Questions about a small helical binder and the regulator HosA

Our target is HosA, a transcriptional regulator from Comamonadaceae, and the chain we work with may be one domain of it. It belongs to the MarR family of DNA-binding proteins. The binder is a minibinder of 64 residues. Everything said here about binding is inferred from computed structures; nothing has been measured.

Target sequence: MRKPLKVKLDYVTVTLDVMNERVKSQASSIYERECGVTLREVRLLRFIGSEPGLTLTRLIEQTYLEKTLASKAITALVRRGLVVRSVGTEDARQINLELTDAGVDTVMSAEPIGRFAESTFRSALTAEEQAVFERCLQKLIQSGDEIVARVEEHLLRSRARRAA

Starting binder: MTELEKLFFEYAEEAAQATDGEELRSIYKEFAKGLSEEEKKELYDMYLHFRSTLGFENDEEDEE

Backbone model:
Amino acid sequence: MRKPLKVKLDYVTVTLDVMNERVKSQASSIYERECGVTLREVRLLRFIGSEPGLTLTRLIEQTYLEKTLASKAITALVRRGLVVRSVGTEDARQINLELTDAGVDTVMSAEPIGRFAESTFRSALTAEEQAVFERCLQKLIQSGDEIVARVEEHLLRSRARRAA
Amino acid sequence: MTELEKLFFEYAEEAAQATDGEELRSIYKEFAKGLSEEEKKELYDMYLHFRSTLGFENDEEDEE
């Protein structure tokens, strides 16, 4: 057996991932039992319901889901009669999304569950802490893409110095 | 709107409703009947667009 490496485990993204996975698993179990949809599905239905006619392209941009994953998830919702697709009136390649009546019913049945869970989760924080946390989340979302680009540039420069 | 443009919009409307790759391919084949080879190639490009966008790219590679 190897000796433990001396590495640090204090990555904030790991803490966020652990928290998120625990919350997602528990929330999805409740939504599946009470509403017949997963957490991912209810989130997609909410986005579509909030903006009828939302394009599939726009949905992918808003959710940051991988394209194939989003496409397959929407197709599953169409198969279940919760979402309908239509084409753009001036662009036959554009796909617009709208909830069916069953899709609306699903979102509305999920809404009190979702609002209570959200309120309960947030109650661990004071109002001031919530406001700061929301601002920090937005900053970190924006920073994430920038950090990846900076790391790639750093690696490229390191290779160039070694080749010189 | 030309007769061909109307056909392509009708194809798109049915293609957008497809829920699996077999259905999508069947719709393409039905609409391709009677089209010239250039028109079929153009319609096939739309088929590939819907195959990708609707998440059916796991289908076997088409031979066309």

Let us look at how the starting design is modelled to sit. It uses helix 1, the loop that follows, helix 3 and the loop after that. On the target it meets one helix, running from Lys67 to Arg79, and a strand-loop-strand stretch from Arg85 to Ile95. The binder's Phe9 and Ala12 lie against the target's loop around Ala92, while its Gln17, Ala18 and Thr19 reach Arg85 and Arg79. From helix 3, the binder's Asp45 pairs with the target's Arg93, Phe50 and Thr53 cover Ile95, and Leu54 lies against Arg85. This design is our first template. Each candidate changes the current template, and a replacement is kept only if the prediction improves.

Q: Leu54 is near the end of the binder's helix 3. Is this binder improved by L54K?

A: It appears not; predicted binding worsens badly, and the template stays as it is. Leu54 rests on the target's Arg85, and its backbone hydrogen-bonds to Thr75. With Lys54 the model no longer places the binder reliably, so there are no new contacts to read. A likely reason is charge: lysine brings a positive group to a spot beside a positive arginine.

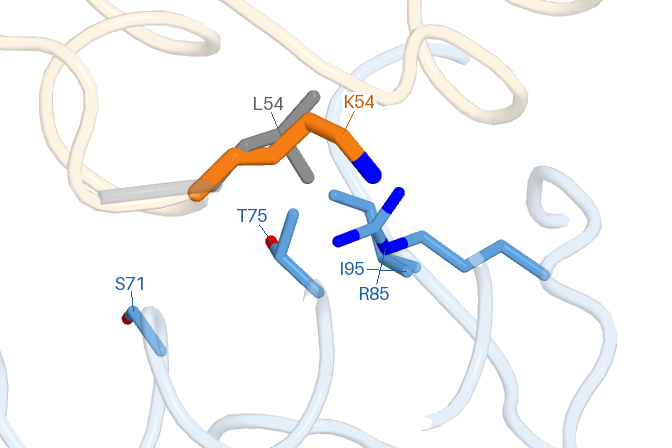
L54K, with the old side chain in gray, the new one in orange and the target's Ser71, Thr75, Arg85 and Ile95 in blue; the candidate is laid onto the earlier pose. Only one of the repeated predictions is pictured each time, with dashes for its possible hydrogen bonds; a bond that most other predictions lack is treated as absent in the text.

Q: Ala16 lies in helix 1. Does A16S weaken or strengthen predicted binding to the target?

A: Neither; it's steady, and the template keeps Ala16. The contact here is a hydrogen bond from the binder's backbone to the target's Arg85, and it is present before and after. The added hydroxyl makes no listed contact of its own, which probably explains why so little changes.

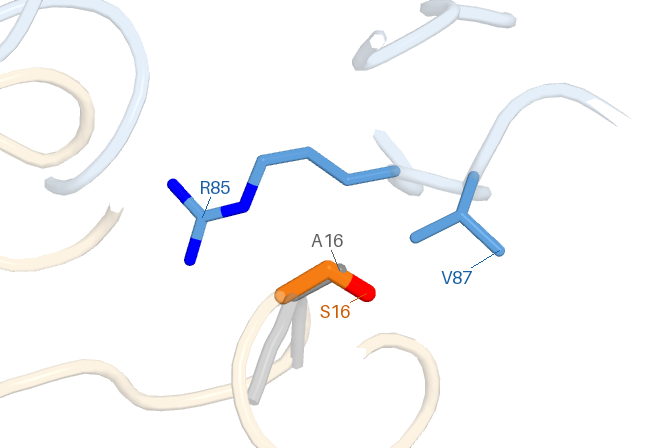
A16S, shown with the target's Arg85 and Val87.

Q: His49 lies in helix 3, one turn after Asp45. I wonder if you could help me understand the effect of H49F on how well the binder recognises the target.

A: Recognition is predicted to improve, and Phe49 enters the template. The histidine side chain hydrogen-bonds to the backbone of the target's Arg93 and also lies against that residue. Phenylalanine gives up the hydrogen bond but keeps the contact, and the binder's Ala12 now touches Val87 as well. Perhaps a larger, greasier ring covers this surface better than histidine does.

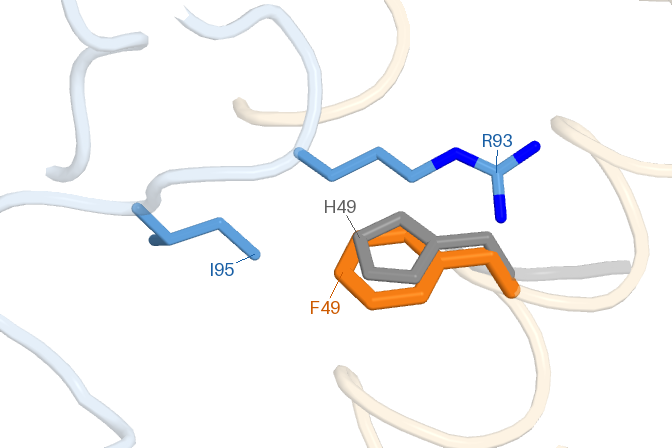
H49F, shown with the target's Arg93 and Ile95.

Q: Back to position 54, now with Phe49 in place. Is this binder improved by L54I?

A: It appears not; predicted binding worsens, and Leu54 stays. The listed contacts are the same for both residues: a backbone hydrogen bond to the target's Thr75 and packing against Arg85. Leucine and isoleucine are equally greasy but branch at different points, so shape may matter here. The contacts alone don't settle it.

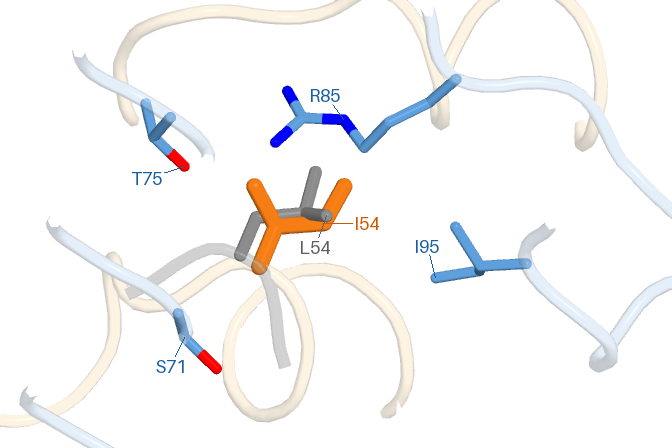
L54I, shown with the target's Ser71, Thr75, Arg85 and Ile95.

Q: What if we trim the side chain instead? Does L54A weaken or strengthen binding to the target?

A: It weakens it, by prediction, so Leu54 stays again. Alanine keeps the backbone hydrogen bond to the target's Thr75 but no longer reaches Arg85. Next door, the binder's Thr53 also loses its contact with Ile95. The simplest inference is that alanine is too small to fill the space leucine occupies.

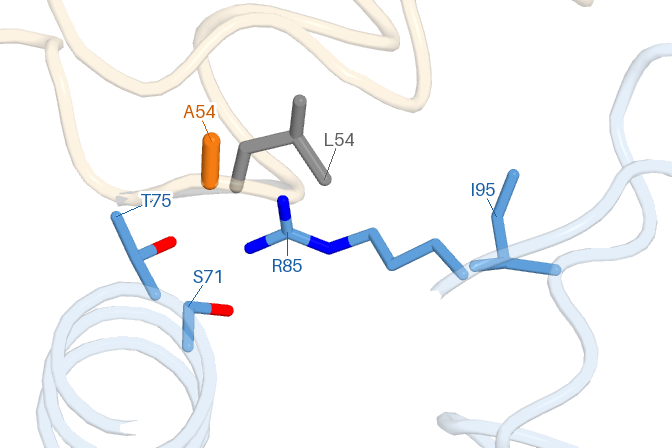
L54A, shown with the target's Ser71, Thr75, Arg85 and Ile95.

Q: Thr53 is Leu54's neighbour in helix 3. I wonder if you could help me understand the effect of T53N on how well the binder recognises the target.

A: Recognition is expected to improve, and Asn53 joins Phe49 in the template. Threonine touches the target's Ile95, and its backbone hydrogen-bonds to Ser71. Asparagine keeps the backbone bond, gives up Ile95 and adds a side-chain hydrogen bond to Lys67. The binder's Phe50 also gains contact with Val87. A polar side chain near a lysine is a reasonable match, though the shift at Phe50 may contribute too.

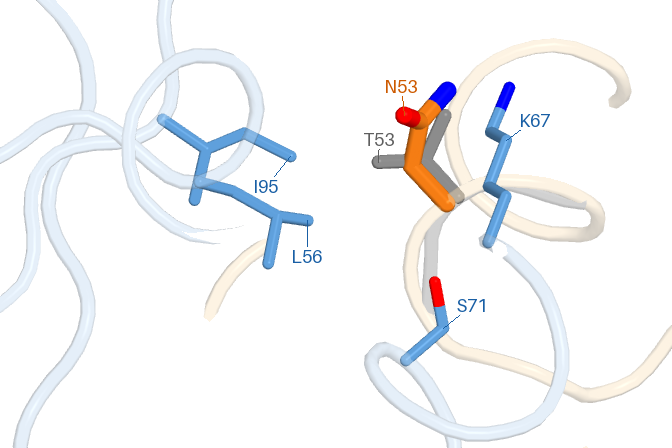
T53N, shown with the target's Leu56, Lys67, Ser71 and Ile95.

Q: Thr19 is in the loop after helix 1. Is this binder improved by T19V?

A: It appears not; nothing much changes in the prediction, and Thr19 remains. The backbone hydrogen bond to the target's Arg79 survives, as does the contact with that residue's side chain. Valine adds a touch on Val78. Since the hydrogen bond comes from the backbone, losing threonine's hydroxyl probably costs little.

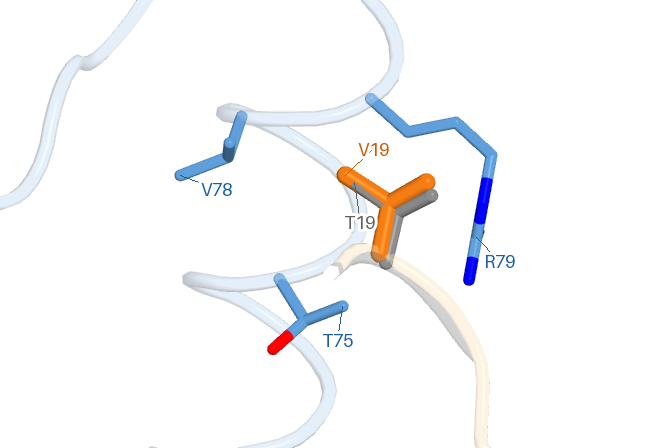
T19V, shown with the target's Thr75, Val78 and Arg79.

Q: Glu13 is in helix 1, next to Ala12. Does E13Q weaken or strengthen binding to the target?

A: Neither; it is predicted to hold steady, and Glu13 stays. In the current template Glu13 lies against the target's Val87, and glutamine does the same. The two side chains are nearly equal in size and differ in charge. With no charged partner listed for Glu13, that charge seems to matter little here.

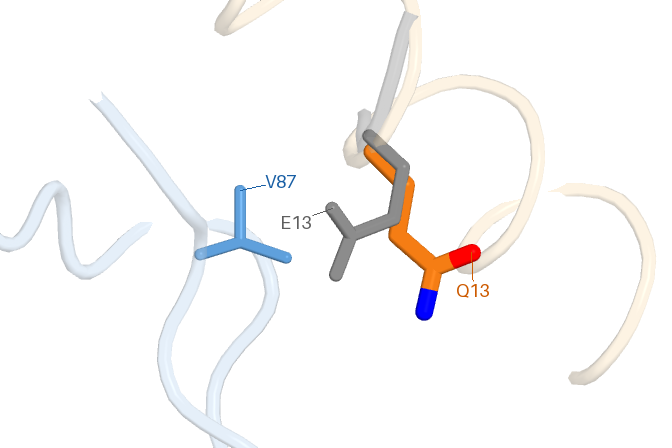
E13Q, shown with the target's Val87.

Q: We return to position 53, where the template now has asparagine. I wonder if you could help me understand the effect of N53D on how well the binder recognises the target.

A: Recognition is predicted to suffer badly, so Asn53 stays. This is a puzzle worth pausing over. Aspartate forms a salt bridge with the target's Lys67, touches Leu56 and keeps the backbone hydrogen bond to Ser71. The one listed loss is the contact between the binder's Phe50 and Val87. On paper the local contacts look good, and they don't explain so large a drop.

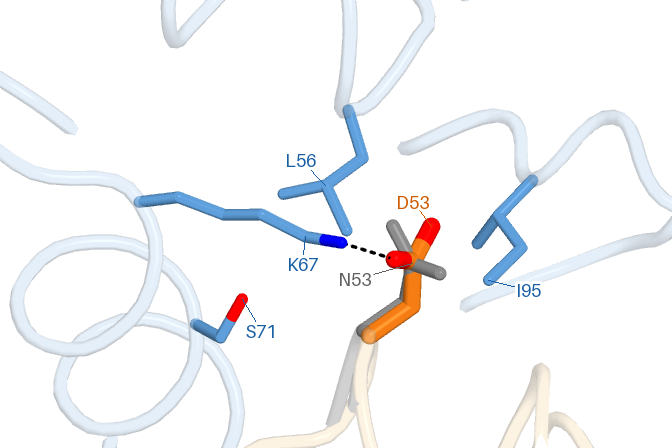
N53D, shown with the target's Leu56, Lys67, Ser71 and Ile95.

Q: Suppose we try a large aromatic residue at the same place. Is this binder improved by N53Y?

A: It appears not; predicted binding worsens, and Asn53 stays. Tyrosine finds plenty to hold: it touches the target's Leu56 and Ile95 and hydrogen-bonds to Thr57, while the backbone bond to Ser71 remains. But the side-chain bond to Lys67 goes, and two of the binder's own neighbours lose ground, Phe49 at Ile95 and Phe50 at Val87. Tyrosine's bulk may be crowding them out.

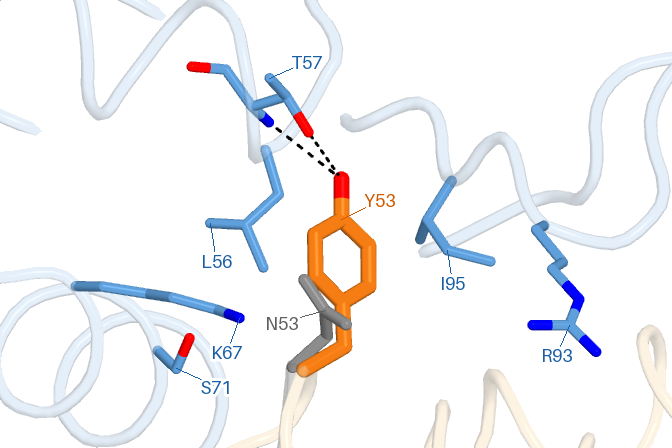
N53Y, shown with the target's Leu56, Thr57, Lys67, Ser71, Arg93 and Ile95.

Q: At position 13, we can keep the charge and shorten the side chain. Does E13D weaken or strengthen binding to the target?

A: Neither; the prediction is steady, and Glu13 stays. Aspartate is one carbon shorter, and its contact with the target's Val87 shrinks to almost nothing. The outcome hardly moves, which suggests that this contact contributes little.

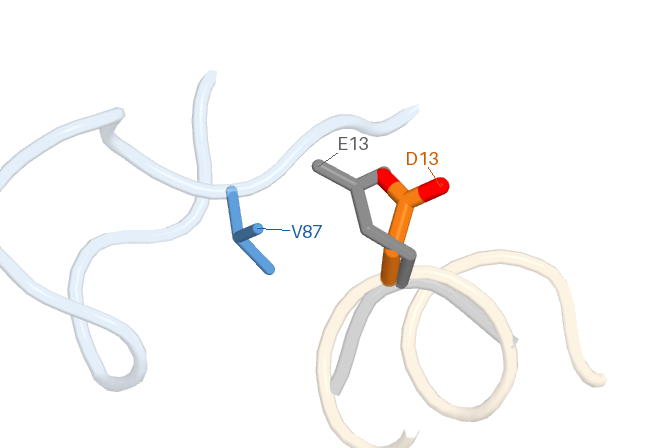
E13D, shown with the target's Val87.

Q: Let us ask an earlier question again, now that the template carries Asn53 as well as Phe49. I wonder if you could help me understand the effect of L54I on how well the binder recognises the target.

A: Recognition is again predicted to suffer, and Leu54 stays. As before, isoleucine keeps both the backbone hydrogen bond to the target's Thr75 and the packing against Arg85. The preference for leucine therefore holds with either residue at position 53. A difference in side-chain shape remains the likeliest reason, though the contact list doesn't show it.

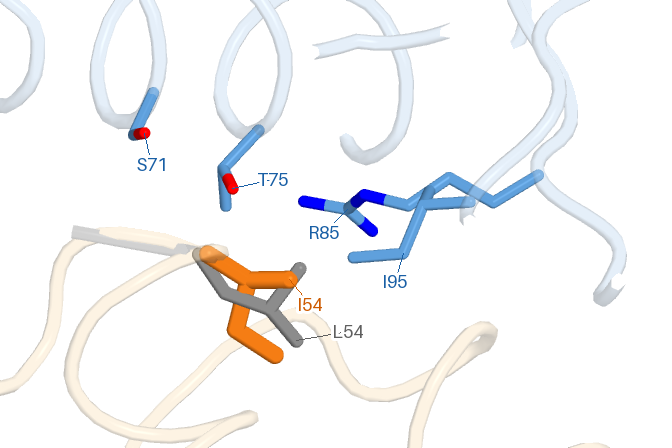
L54I in the template carrying Asn53, shown with the target's Ser71, Thr75, Arg85 and Ile95.

Q: Phe9 is in helix 1, against the target's loop. Is this binder improved by F9Y?

A: It appears not; the prediction stays about level, and Phe9 remains. Phenylalanine touches the target's Thr89, Glu90, Asp91 and Ala92. Tyrosine keeps Thr89 and Ala92, adds Val87, and its side chain hydrogen-bonds to the backbone of Gly88 and Thr89. Against that, it loses Glu90 and Asp91, and the binder's Phe50 loses Val87. Gains and losses may roughly cancel.

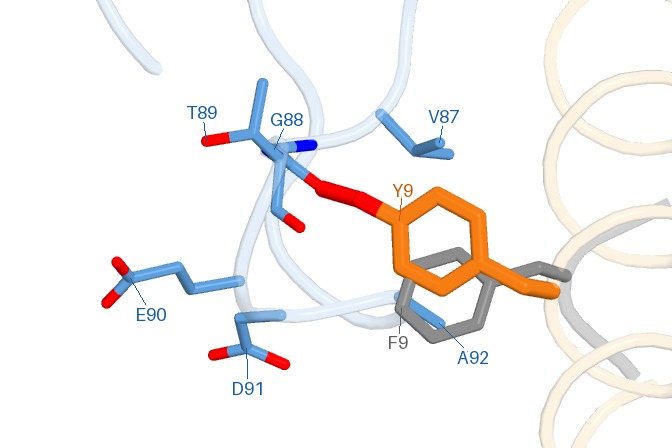
F9Y, shown with the target's Val87, Gly88, Thr89, Glu90, Asp91 and Ala92.

Q: Phe56 is in the loop just after helix 3. Does F56N weaken or strengthen binding to the target?

A: It weakens it greatly, by prediction, and Phe56 stays. The phenylalanine lies against the target's Thr75. With asparagine the model gives no dependable placement, so there is no new contact to compare. Swapping a large greasy ring for a small polar group probably removes packing that this end of the binder relies on.

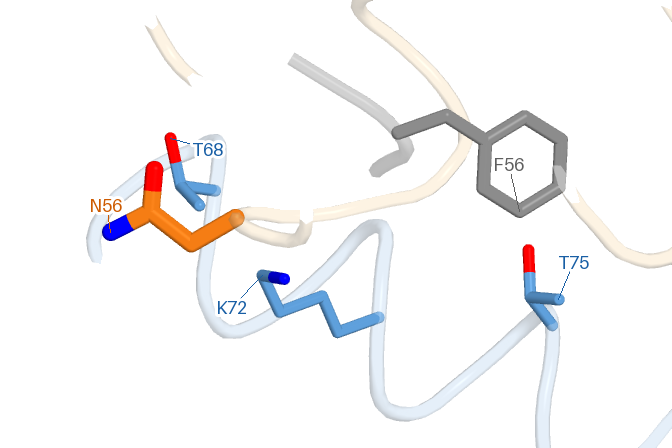
F56N, laid onto the earlier pose and shown with the target's Thr68, Lys72 and Thr75.

Q: Ala12 faces the target from helix 1. I wonder if you could help me understand the effect of A12I on how well the binder recognises the target.

A: Recognition is predicted to suffer badly, and Ala12 stays. In the template this alanine touches the target's Val87 and Ala92. Isoleucine keeps Val87 but loses Ala92, despite being the larger residue. One inference is that there is little room here, and that extra bulk pushes the surfaces apart.

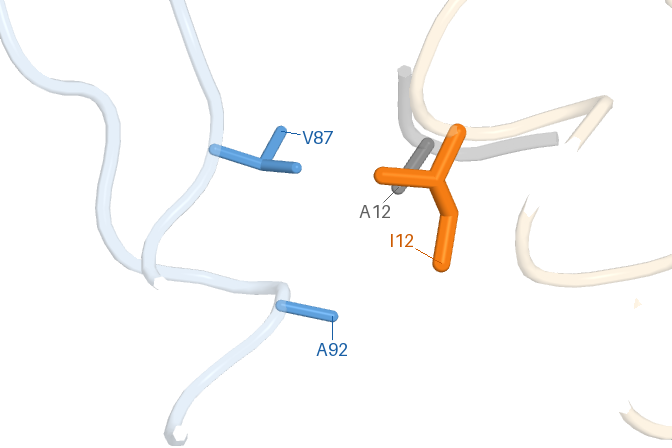
A12I, shown with the target's Val87 and Ala92.

Q: What if Phe9 gives up its ring but stays greasy? Is this binder improved by F9M?

A: It appears not; the prediction is about the same, and Phe9 stays. Methionine still touches the target's Thr89, Asp91 and Ala92, losing only Glu90. Elsewhere, the binder's Asn53 loses its side-chain bond to Lys67. Methionine is also large and greasy, which may be enough at this position.

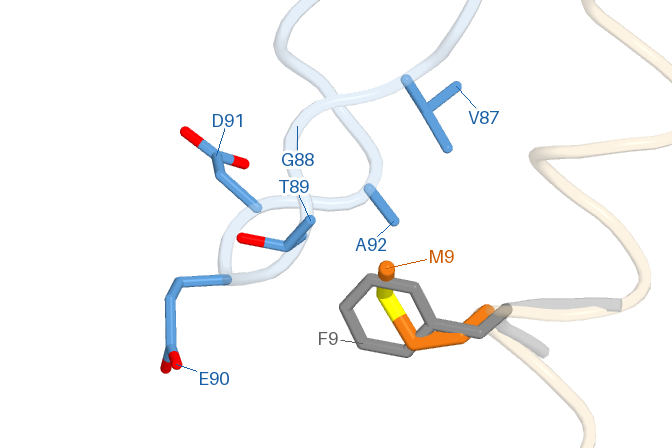
F9M, shown with the target's Val87, Gly88, Thr89, Glu90, Asp91 and Ala92.

Q: We come back to Ala16, this time with a greasy residue in place of serine's polar one. Does A16V weaken or strengthen binding to the target?

A: It strengthens it, by prediction, and Val16 enters the template. The backbone hydrogen bond to the target's Arg85 remains. The alanine side chain has no listed contact, whereas valine's touches Arg85, Ser86, Val87 and Ile95. The likely gain is from greasy surface that serine, small and polar, doesn't supply.

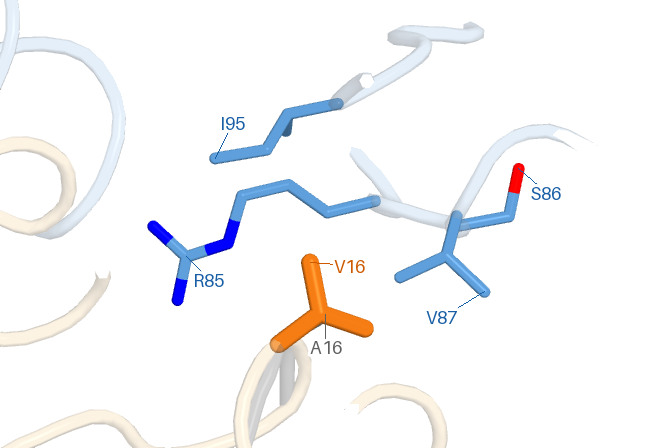
A16V, shown with the target's Arg85, Ser86, Val87 and Ile95.

This template is the best design overall. It carries H49F, T53N and A16V, and it is predicted to bind far better than the starting design, with a confidently modelled interface.

Final binder: MTELEKLFFEYAEEAVQATDGEELRSIYKEFAKGLSEEEKKELYDMYLFFRSNLGFENDEEDEE

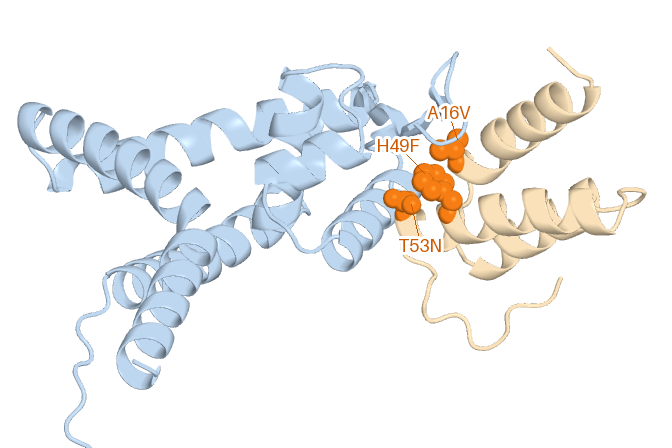
The whole complex, with the target in pale blue, the binder in pale orange and the side chains that differ from the start as orange spheres.

So what does this target want from a binder? The predictions favor greasy side chains of the right size against the target's Arg85, Val87 and Ile95. At position 54 they favor leucine: isoleucine and alanine both do worse, and lysine far worse. Position 16 gains from valine, while serine there does no more than alanine. Position 12 is best left as alanine, since isoleucine costs a great deal. Phenylalanine is favored at 49 over histidine and at 56 over asparagine, though only one alternative was tried at each.

Position 53 favors asparagine over threonine and tyrosine, and strongly over aspartate. Its side-chain bond to Lys67 can't be the whole reason, because that bond is absent from the final model. The lesson from aspartate is that a salt bridge in a model doesn't guarantee a better prediction.

Other positions are forgiving. Phenylalanine, tyrosine and methionine do about equally well at 9, as do glutamate, glutamine and aspartate at 13, and threonine and valine at 19. The binder's Asp45, which pairs with Arg93, its Ser52, which bonds to Lys67, and its Gln17, which bonds to the backbone of Arg85, were never varied, so keeping them is sensible but untested. Above all, the predictions warn against a positive charge at 54, a small polar residue at 56 and extra bulk at 12.